# Recognition of a SPOR domain-containing protein by a minibinder

The target is a SPOR domain-containing protein from Gammaproteobacteria.

Target sequence: MAQTVTAAYESEEAARNAVDELISDGYDQEKVFLDKENIQVKVMVPDSGQREAEEILKRHSPKDVWARPVQ

Starting binder sequence: QVEIIGADLSDPRLVAIIERLIPEARAALARGLDHFELDLPLNGVTAAALYEPDLDTDDYHTIPMNARVDGVVRQFTIRIPKQ

A model of the two together, with the target as the first chain:
Amino acid sequence: MAQTVTAAYESEEAARNAVDELISDGYDQEKVFLDKENIQVKVMVPDSGQREAEEILKRHSPKDVWARPVQ
Amino acid sequence: QVEIIGADLSDPRLVAIIERLIPEARAALARGLDHFELDLPLNGVTAAALYEPDLDTDDYHTIPMNARVDGVVRQFTIRIPKQ
Repeated sequence: MAQTVTAAYESEEAARNAVDELISDGYDQEKVFLDKENIQVKVMVPDSGQREAEEILKRHSPKDVWARPVQ
Repeated sequence: QVEIIGADLSDPRLVAIIERLIPEARAALARGLDHFELDLPLNGVTAAALYEPDLDTDDYHTIPMNARVDGVVRQFTIRIPKQ
């Protein structure tokens, strides 16, 4: 079972910094998506990794963070 | 009339990945799935896609994708007509 964790940011720079931290912490870049139009970062993680991903994304001052289970 | 946004279509390995991903994306959408992955073991090419319902328009599904080619991950988007 997996989750897509999404964070929305005020600026593309904040979003890119969040992506950079995810990659630096060992997240698979193939599973990290930057949505420039909505200024959002999405990361696919197993259920056990949801909390850690949320913590990393929250360090970059997002407007909102949420998770959606994926089928 | 699939649209491909942000991919270098002069790269034949990326074109081959995209041609494999389109039918997988159509099948996943037909089953109501939110994601799929494709692993092409020859030449170490893999890809992942995430269905983006928040980006859907009335006419298109929007599917951001990452493809890994020679260790380099490239993000692009395909738009698949809903009908």

All structures and effects on binding described here come from computational prediction, not from laboratory measurement.

Round 1. When the binder's asparagine 66 is mutated to tyrosine, binding is predicted to weaken greatly. From strand 4, Asn66 hydrogen-bonds to the target backbone at Gln29, Glu30 and Val32 and rests against Glu30 and Phe33. With tyrosine, no reliable binding position emerges, probably because the large ring cannot replace a compact amide so near the target's main chain.

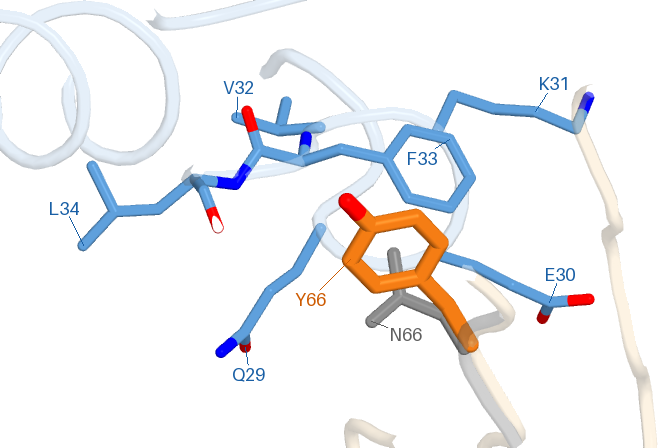
Binder asparagine 66 to tyrosine beside target Gln29 to Leu34, with the old side chain gray, the new one orange and target residues blue. Each close-up shows one of several predicted models, with close polar atoms joined by dashes; only those that persist from model to model count as bonds in the text.

Round 2. The predicted affinity of the asparagine 66 to serine variant falls steeply. Again the binder has no dependable placement. Serine is small and polar, so crowding is an unlikely cause; its hydroxyl presumably cannot span the backbone groups that the amide reaches.

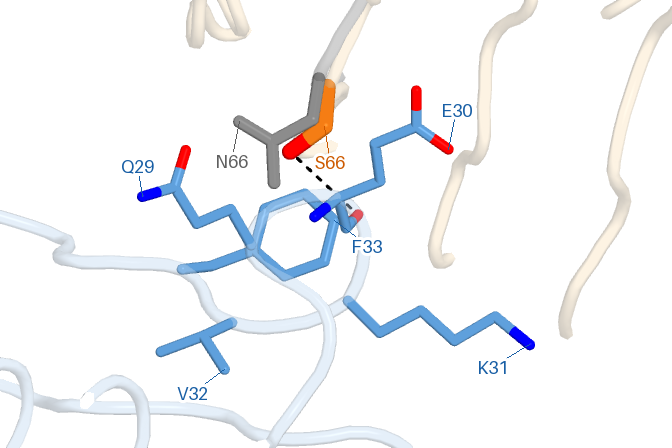
Binder asparagine 66 to serine, with target Gln29 to Phe33.

Round 3. If threonine 46 is changed to histidine, the binder is expected to bind less well. Both residues hydrogen-bond from strand 3 to target Glu30, and histidine also leans on it. However, binder Ala48 loses its contact with Glu30, and binder Leu33 leaves target Gln71, suggesting that the ring disturbs the surrounding fit.

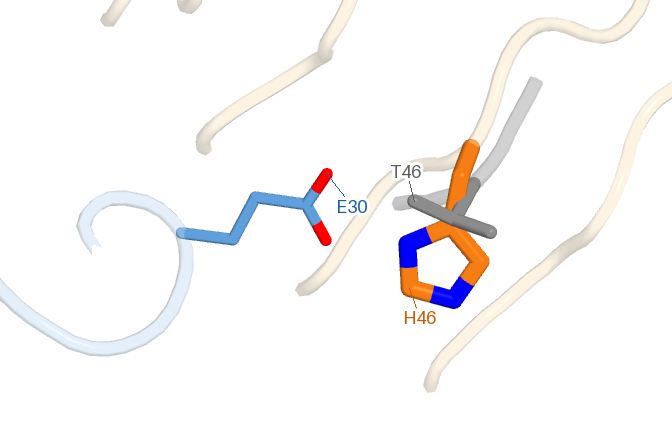
Binder threonine 46 to histidine, with target Glu30.

Round 4. Against the target, glutamate 37 to glutamine together with aspartate 39 to glutamate makes for a better predicted binder. The salt bridge to target Lys31 passes along strand 2 from position 37 to Glu39, which also meets target Met44; Asp39 had no steady contact. Gln37 hydrogen-bonds to the target's Thr4 and Gln3 backbone and lies against Met44 and Val70. Some packing elsewhere is lost, and neither mutation can be credited alone. Both enter the working design.

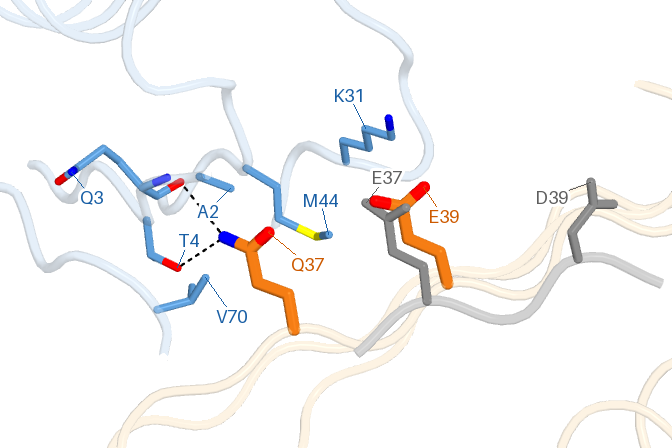
Binder glutamate 37 to glutamine and aspartate 39 to glutamate, with target Gln3, Thr4, Lys31, Met44 and Val70.

Round 5. When aspartate 54 is mutated to glutamate, modelled binding strengthens. In a binder loop, Asp54 forms a salt bridge with target Lys42, whereas Glu54 only grazes target Arg68 in this structure. Binder Asp34 also loses its hydrogen bonding to target Gln71. These contacts do not explain the gain, but Glu54 is carried forward.

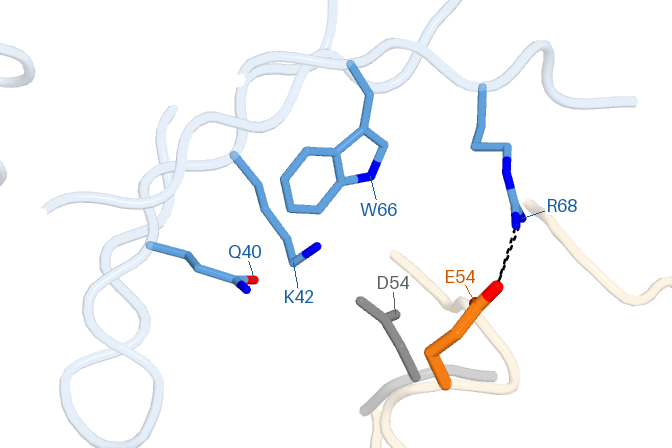
Binder aspartate 54 to glutamate, with target Gln40, Lys42, Trp66 and Arg68.

Round 6. The histidine 35 to tryptophan variant's computed affinity decreases. The loop residue His35 lies against target Arg68 and hydrogen-bonds to it. Tryptophan gives up that bond but spreads over the target's Arg68, Val70 and Gln71, with new hydrogen bonds to Pro69 and Gln71. The broader contact brings no benefit, perhaps because the end of the target chain is a mobile, poor anchor.

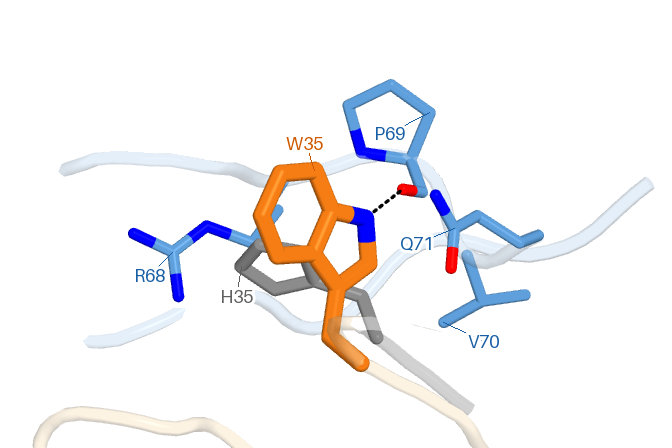
Binder histidine 35 to tryptophan, with target Arg68 to Gln71.

Round 7. If glutamine 37 is changed to methionine, the binder is predicted to bind far worse. Methionine still covers target Met44 and Val70, and its backbone pairs with that of target Gln71, but the hydrogen bonds to target Gln3 and Thr4 disappear. Nonpolar packing apparently cannot make up for the amide.

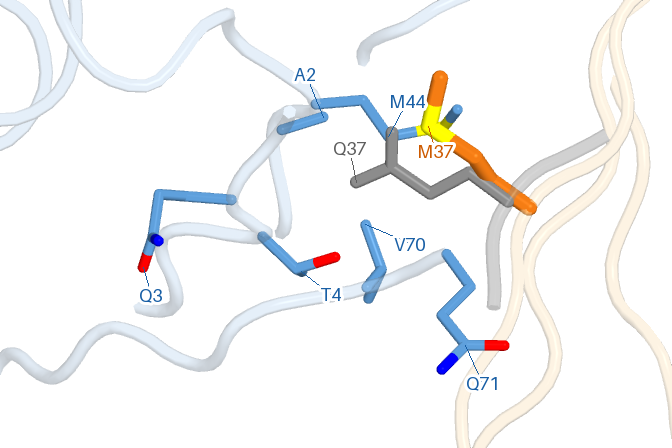
Binder glutamine 37 to methionine, with target Gln3, Thr4, Met44, Val70 and Gln71.

Round 8. Mutating glutamine 37 to valine makes for a much poorer binder in the prediction. Valine makes the same contacts as methionine and likewise cannot bond to target Gln3 and Thr4. That a short, branched side chain fares like a long, flexible one points to the missing polar group as the cause.

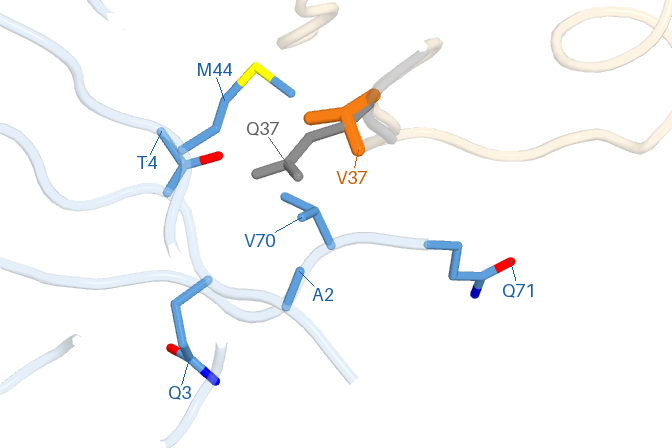
Binder glutamine 37 to valine, with target Gln3, Thr4, Met44, Val70 and Gln71.

Round 9. When alanine 49 is mutated to glutamate, binding is expected to weaken sharply. Ala49, on strand 3, only brushes target Phe33 and Met44, yet the variant has no well-defined bound arrangement. Side chains alternate along a strand, and binder residues 48 and 50 face the target, so glutamate probably puts a charge into the binder's own core.

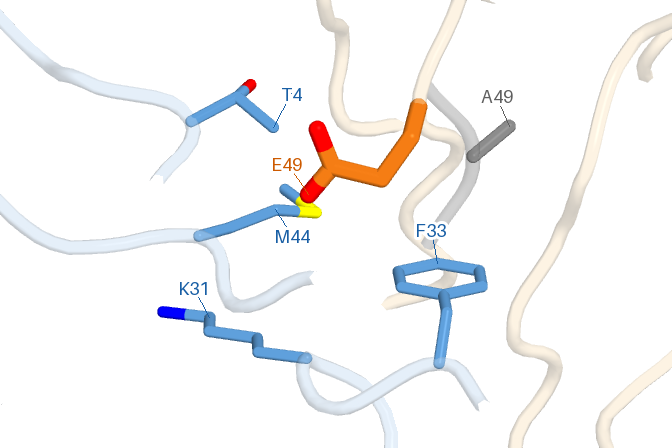
Binder alanine 49 to glutamate, with target Thr4, Lys31, Phe33 and Met44.

Round 10. The glutamate 39 to threonine variant's predicted affinity declines. Short and neutral, threonine scarcely reaches target Lys31 and Met44, so the salt bridge and the packing both go. Since aspartate made no steady contact here in the starting design, the position seems to need length as well as charge.

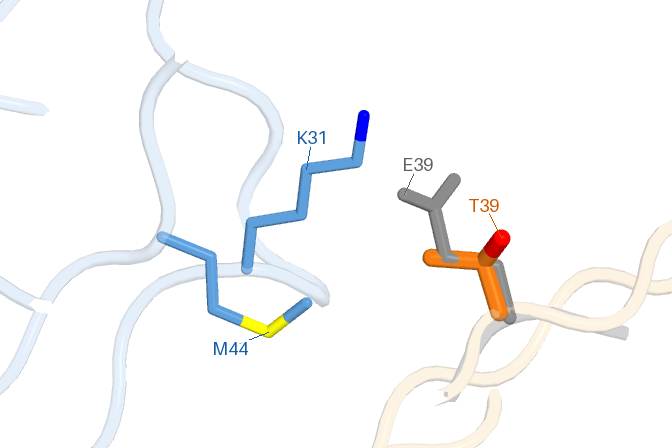
Binder glutamate 39 to threonine, with target Lys31 and Met44.

Round 11. If methionine 65 is changed to lysine, the binder is modelled as binding far worse. Met65, on strand 4, hardly meets target Phe33, but with lysine no trustworthy complex is found. Its neighbours both face the target, so this side chain likely points inward, where a charge would unsettle the fold.

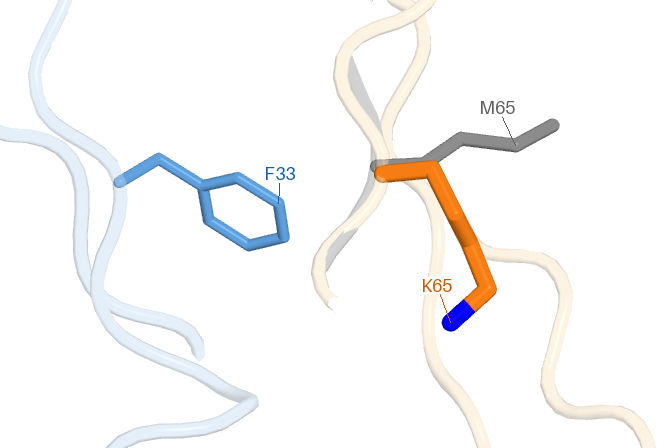
Binder methionine 65 to lysine, with target Phe33.

Round 12. Against the target, proline 64 to leucine is predicted to make a better binder. Leucine keeps proline's contact with target Phe33 and extends to Asp35, while the backbones of binder Ala47 and Ala48 gain hydrogen bonds to target Glu30. Leucine offers more nonpolar surface and restores a backbone NH to strand 4, and either could help. Leu64 joins the working design.

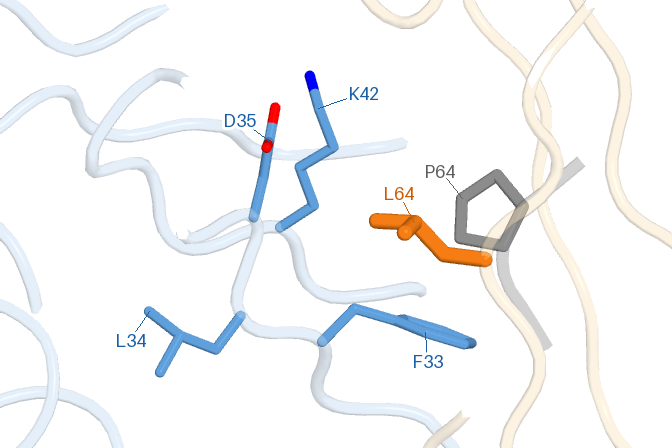
Binder proline 64 to leucine, with target Phe33, Leu34, Asp35 and Lys42.

Round 13. When methionine 65 is mutated to threonine, computed binding weakens greatly. Neither residue does more than skim target Phe33, but the binder shifts on the target. Binder His35 moves from target Arg68 and Pro69 to Phe33 and Met44, and binder Gln37 loses its bond to the target's Gln3 backbone. A hydroxyl at an inward-facing position may distort the sheet that presents these residues.

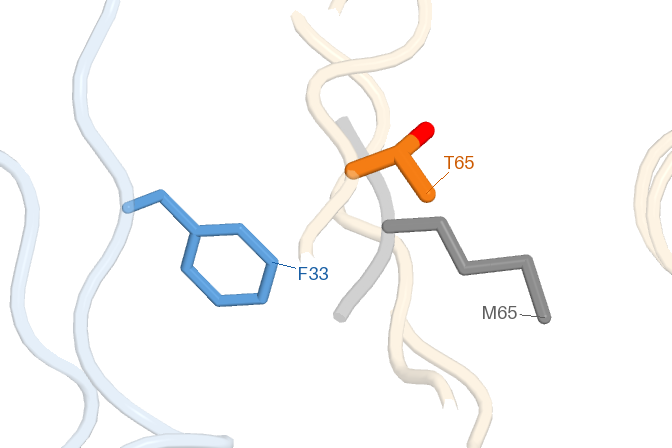
Binder methionine 65 to threonine, with target Phe33.

Round 14. Predicted affinity decreases with glutamate 54 to aspartate, a return to the starting residue. In the current working design, Glu54 has a salt bridge to target Lys42 and a hydrogen bond from its backbone to target Asn38. Aspartate keeps both, while binder Leu50 trades target Met44 for Thr4. The shorter side chain may reach the lysine only at some cost to nearby packing.

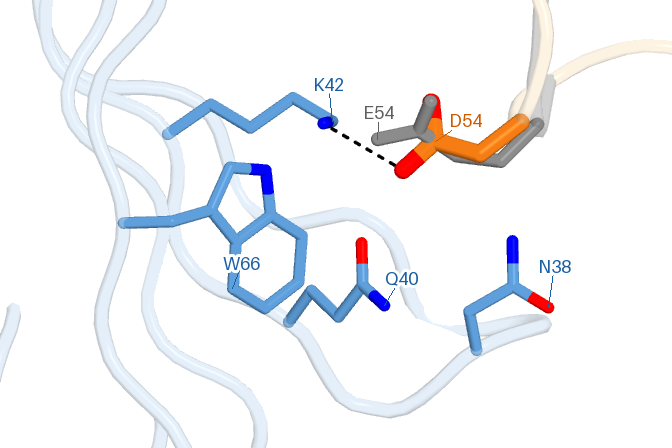
Binder glutamate 54 to aspartate, with target Asn38, Gln40, Lys42 and Trp66.

Round 15. If glutamate 54 is changed to glutamine, the binder is expected to bind worse. The neutral amide hydrogen-bonds to target Gln40 in place of the links to Lys42 and Asn38, and binder Glu39 and Leu50 both leave target Met44. Glutamine matches glutamate in length, so the charge appears to matter too.

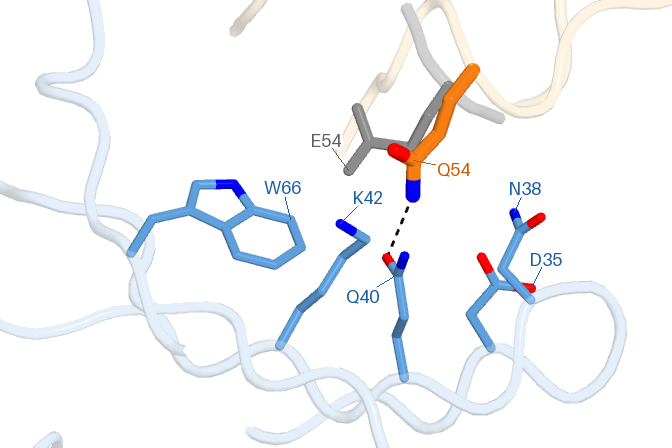
Binder glutamate 54 to glutamine, with target Asn38, Gln40 and Lys42.

Round 16. Against the target, leucine 55 to threonine makes for a weaker predicted binder. The loop residue Leu55 lies against target Asp35 and Lys42, whereas threonine only just reaches Asp35 and Asn38. Binder Glu54 also loses its bonds to target Asn38 and Lys42, suggesting that leucine's bulk holds the loop in place for its neighbour.

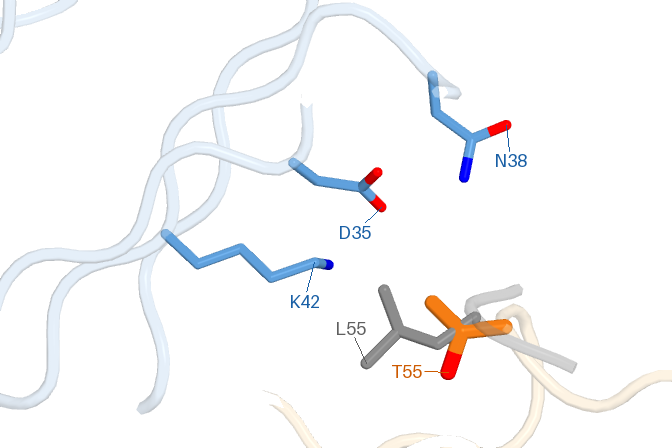
Binder leucine 55 to threonine, with target Asp35, Asn38 and Lys42.

Round 17. When asparagine 66 is mutated to histidine, binding is predicted to weaken severely. Histidine keeps the packing and the hydrogen bonds to the target backbone at Gln29 and Glu30, but misses Val32. Farther away, binder His35 and Gln37 lose their bonds to the target backbone. Even a partial mimic of the amide seems to misalign the interface.

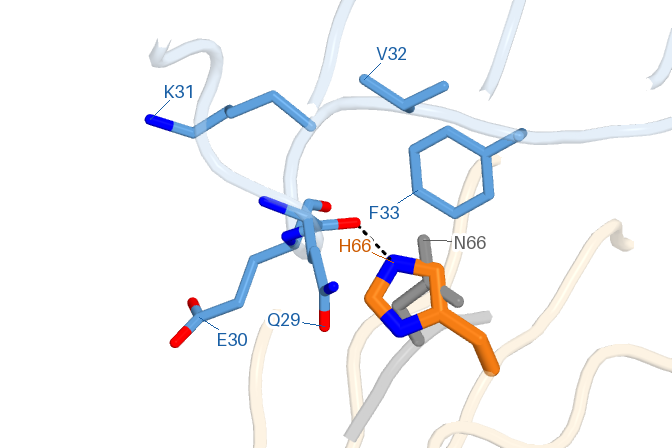
Binder asparagine 66 to histidine, with target Gln29 to Phe33.

Round 18. The asparagine 66 to tyrosine variant, now made from the current working design, has far lower computed affinity. As in round 1, Asn66's backbone bonding gives way to a complex with no reliable geometry. The contacts gained since then apparently cannot compensate.

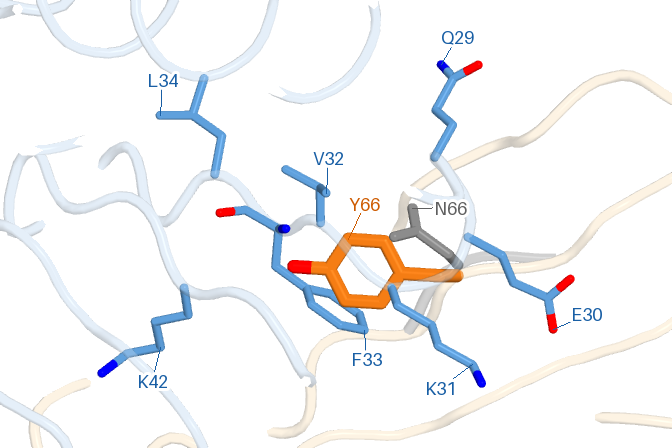
Binder asparagine 66 to tyrosine, with target Gln29 to Leu34 and Lys42.

Round 19. If methionine 65 is changed to valine, the binder is predicted to bind better. Valine is likewise marginal to target Phe33, and the new contact lies elsewhere, a hydrogen bond from binder Glu52 to target Thr6. The benefit is probably indirect: valine favors strands and has threonine's shape without its hydroxyl, which would suit a nonpolar core. Val65 is kept.

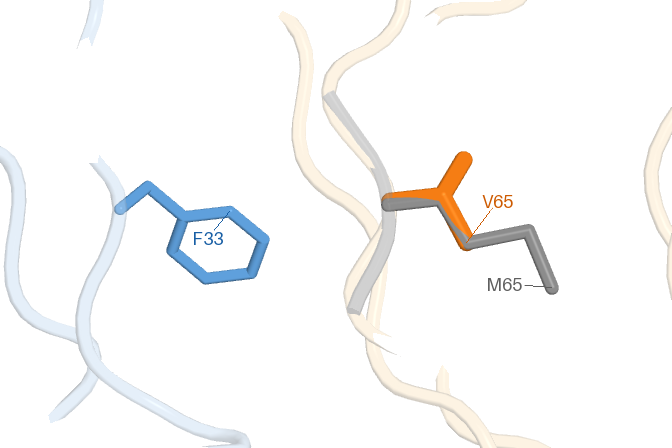
Binder methionine 65 to valine, with target Phe33.

The best design overall carries Gln37, Glu39, Glu54, Leu64 and Val65. It is predicted to bind far better than the starting design, with a confidently modelled interface.

Final binder sequence: QVEIIGADLSDPRLVAIIERLIPEARAALARGLDHFQLELPLNGVTAAALYEPELDTDDYHTILVNARVDGVVRQFTIRIPKQ

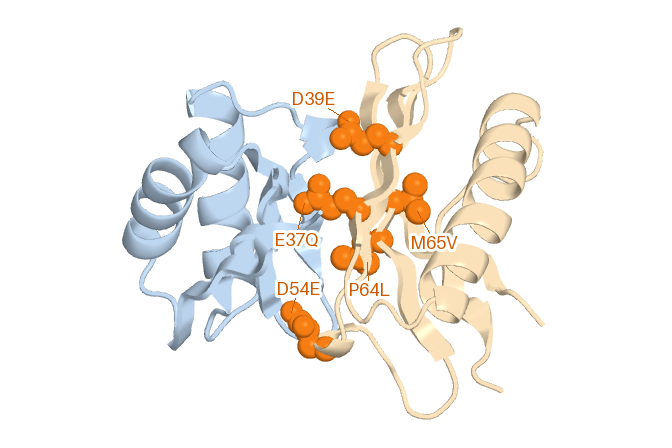
The whole final complex, with the target pale blue, the binder pale orange and side chains that differ from the start as orange spheres.

The predictions favor amides that hydrogen-bond to the target's backbone: binder Asn66 at target Gln29, Glu30 and Val32, and binder Gln37 at target Gln3, with a further bond to Thr4. Between them, the binder's nonpolar Ala48, Leu50 and Leu64 cover the patch formed by target Phe33 and Met44.

Around this patch, they favor complementary charges with enough reach. Binder Glu39 pairs with target Lys31, binder Glu52 and Glu54 with target Lys42 and Arg68, and the binder's own Arg68 with target Asp28 and Glu30. Binder Leu55 appears to brace the acidic loop, and Ala49 and Val65 to support the sheet from behind.

On the binder, the predictions argue against replacing either amide, shortening or neutralizing the glutamates at 39 and 54, putting threonine at 55, and placing charge at 49 or polarity at 65. They also disfavor larger rings at 35 and 46, even where these add contact with the target.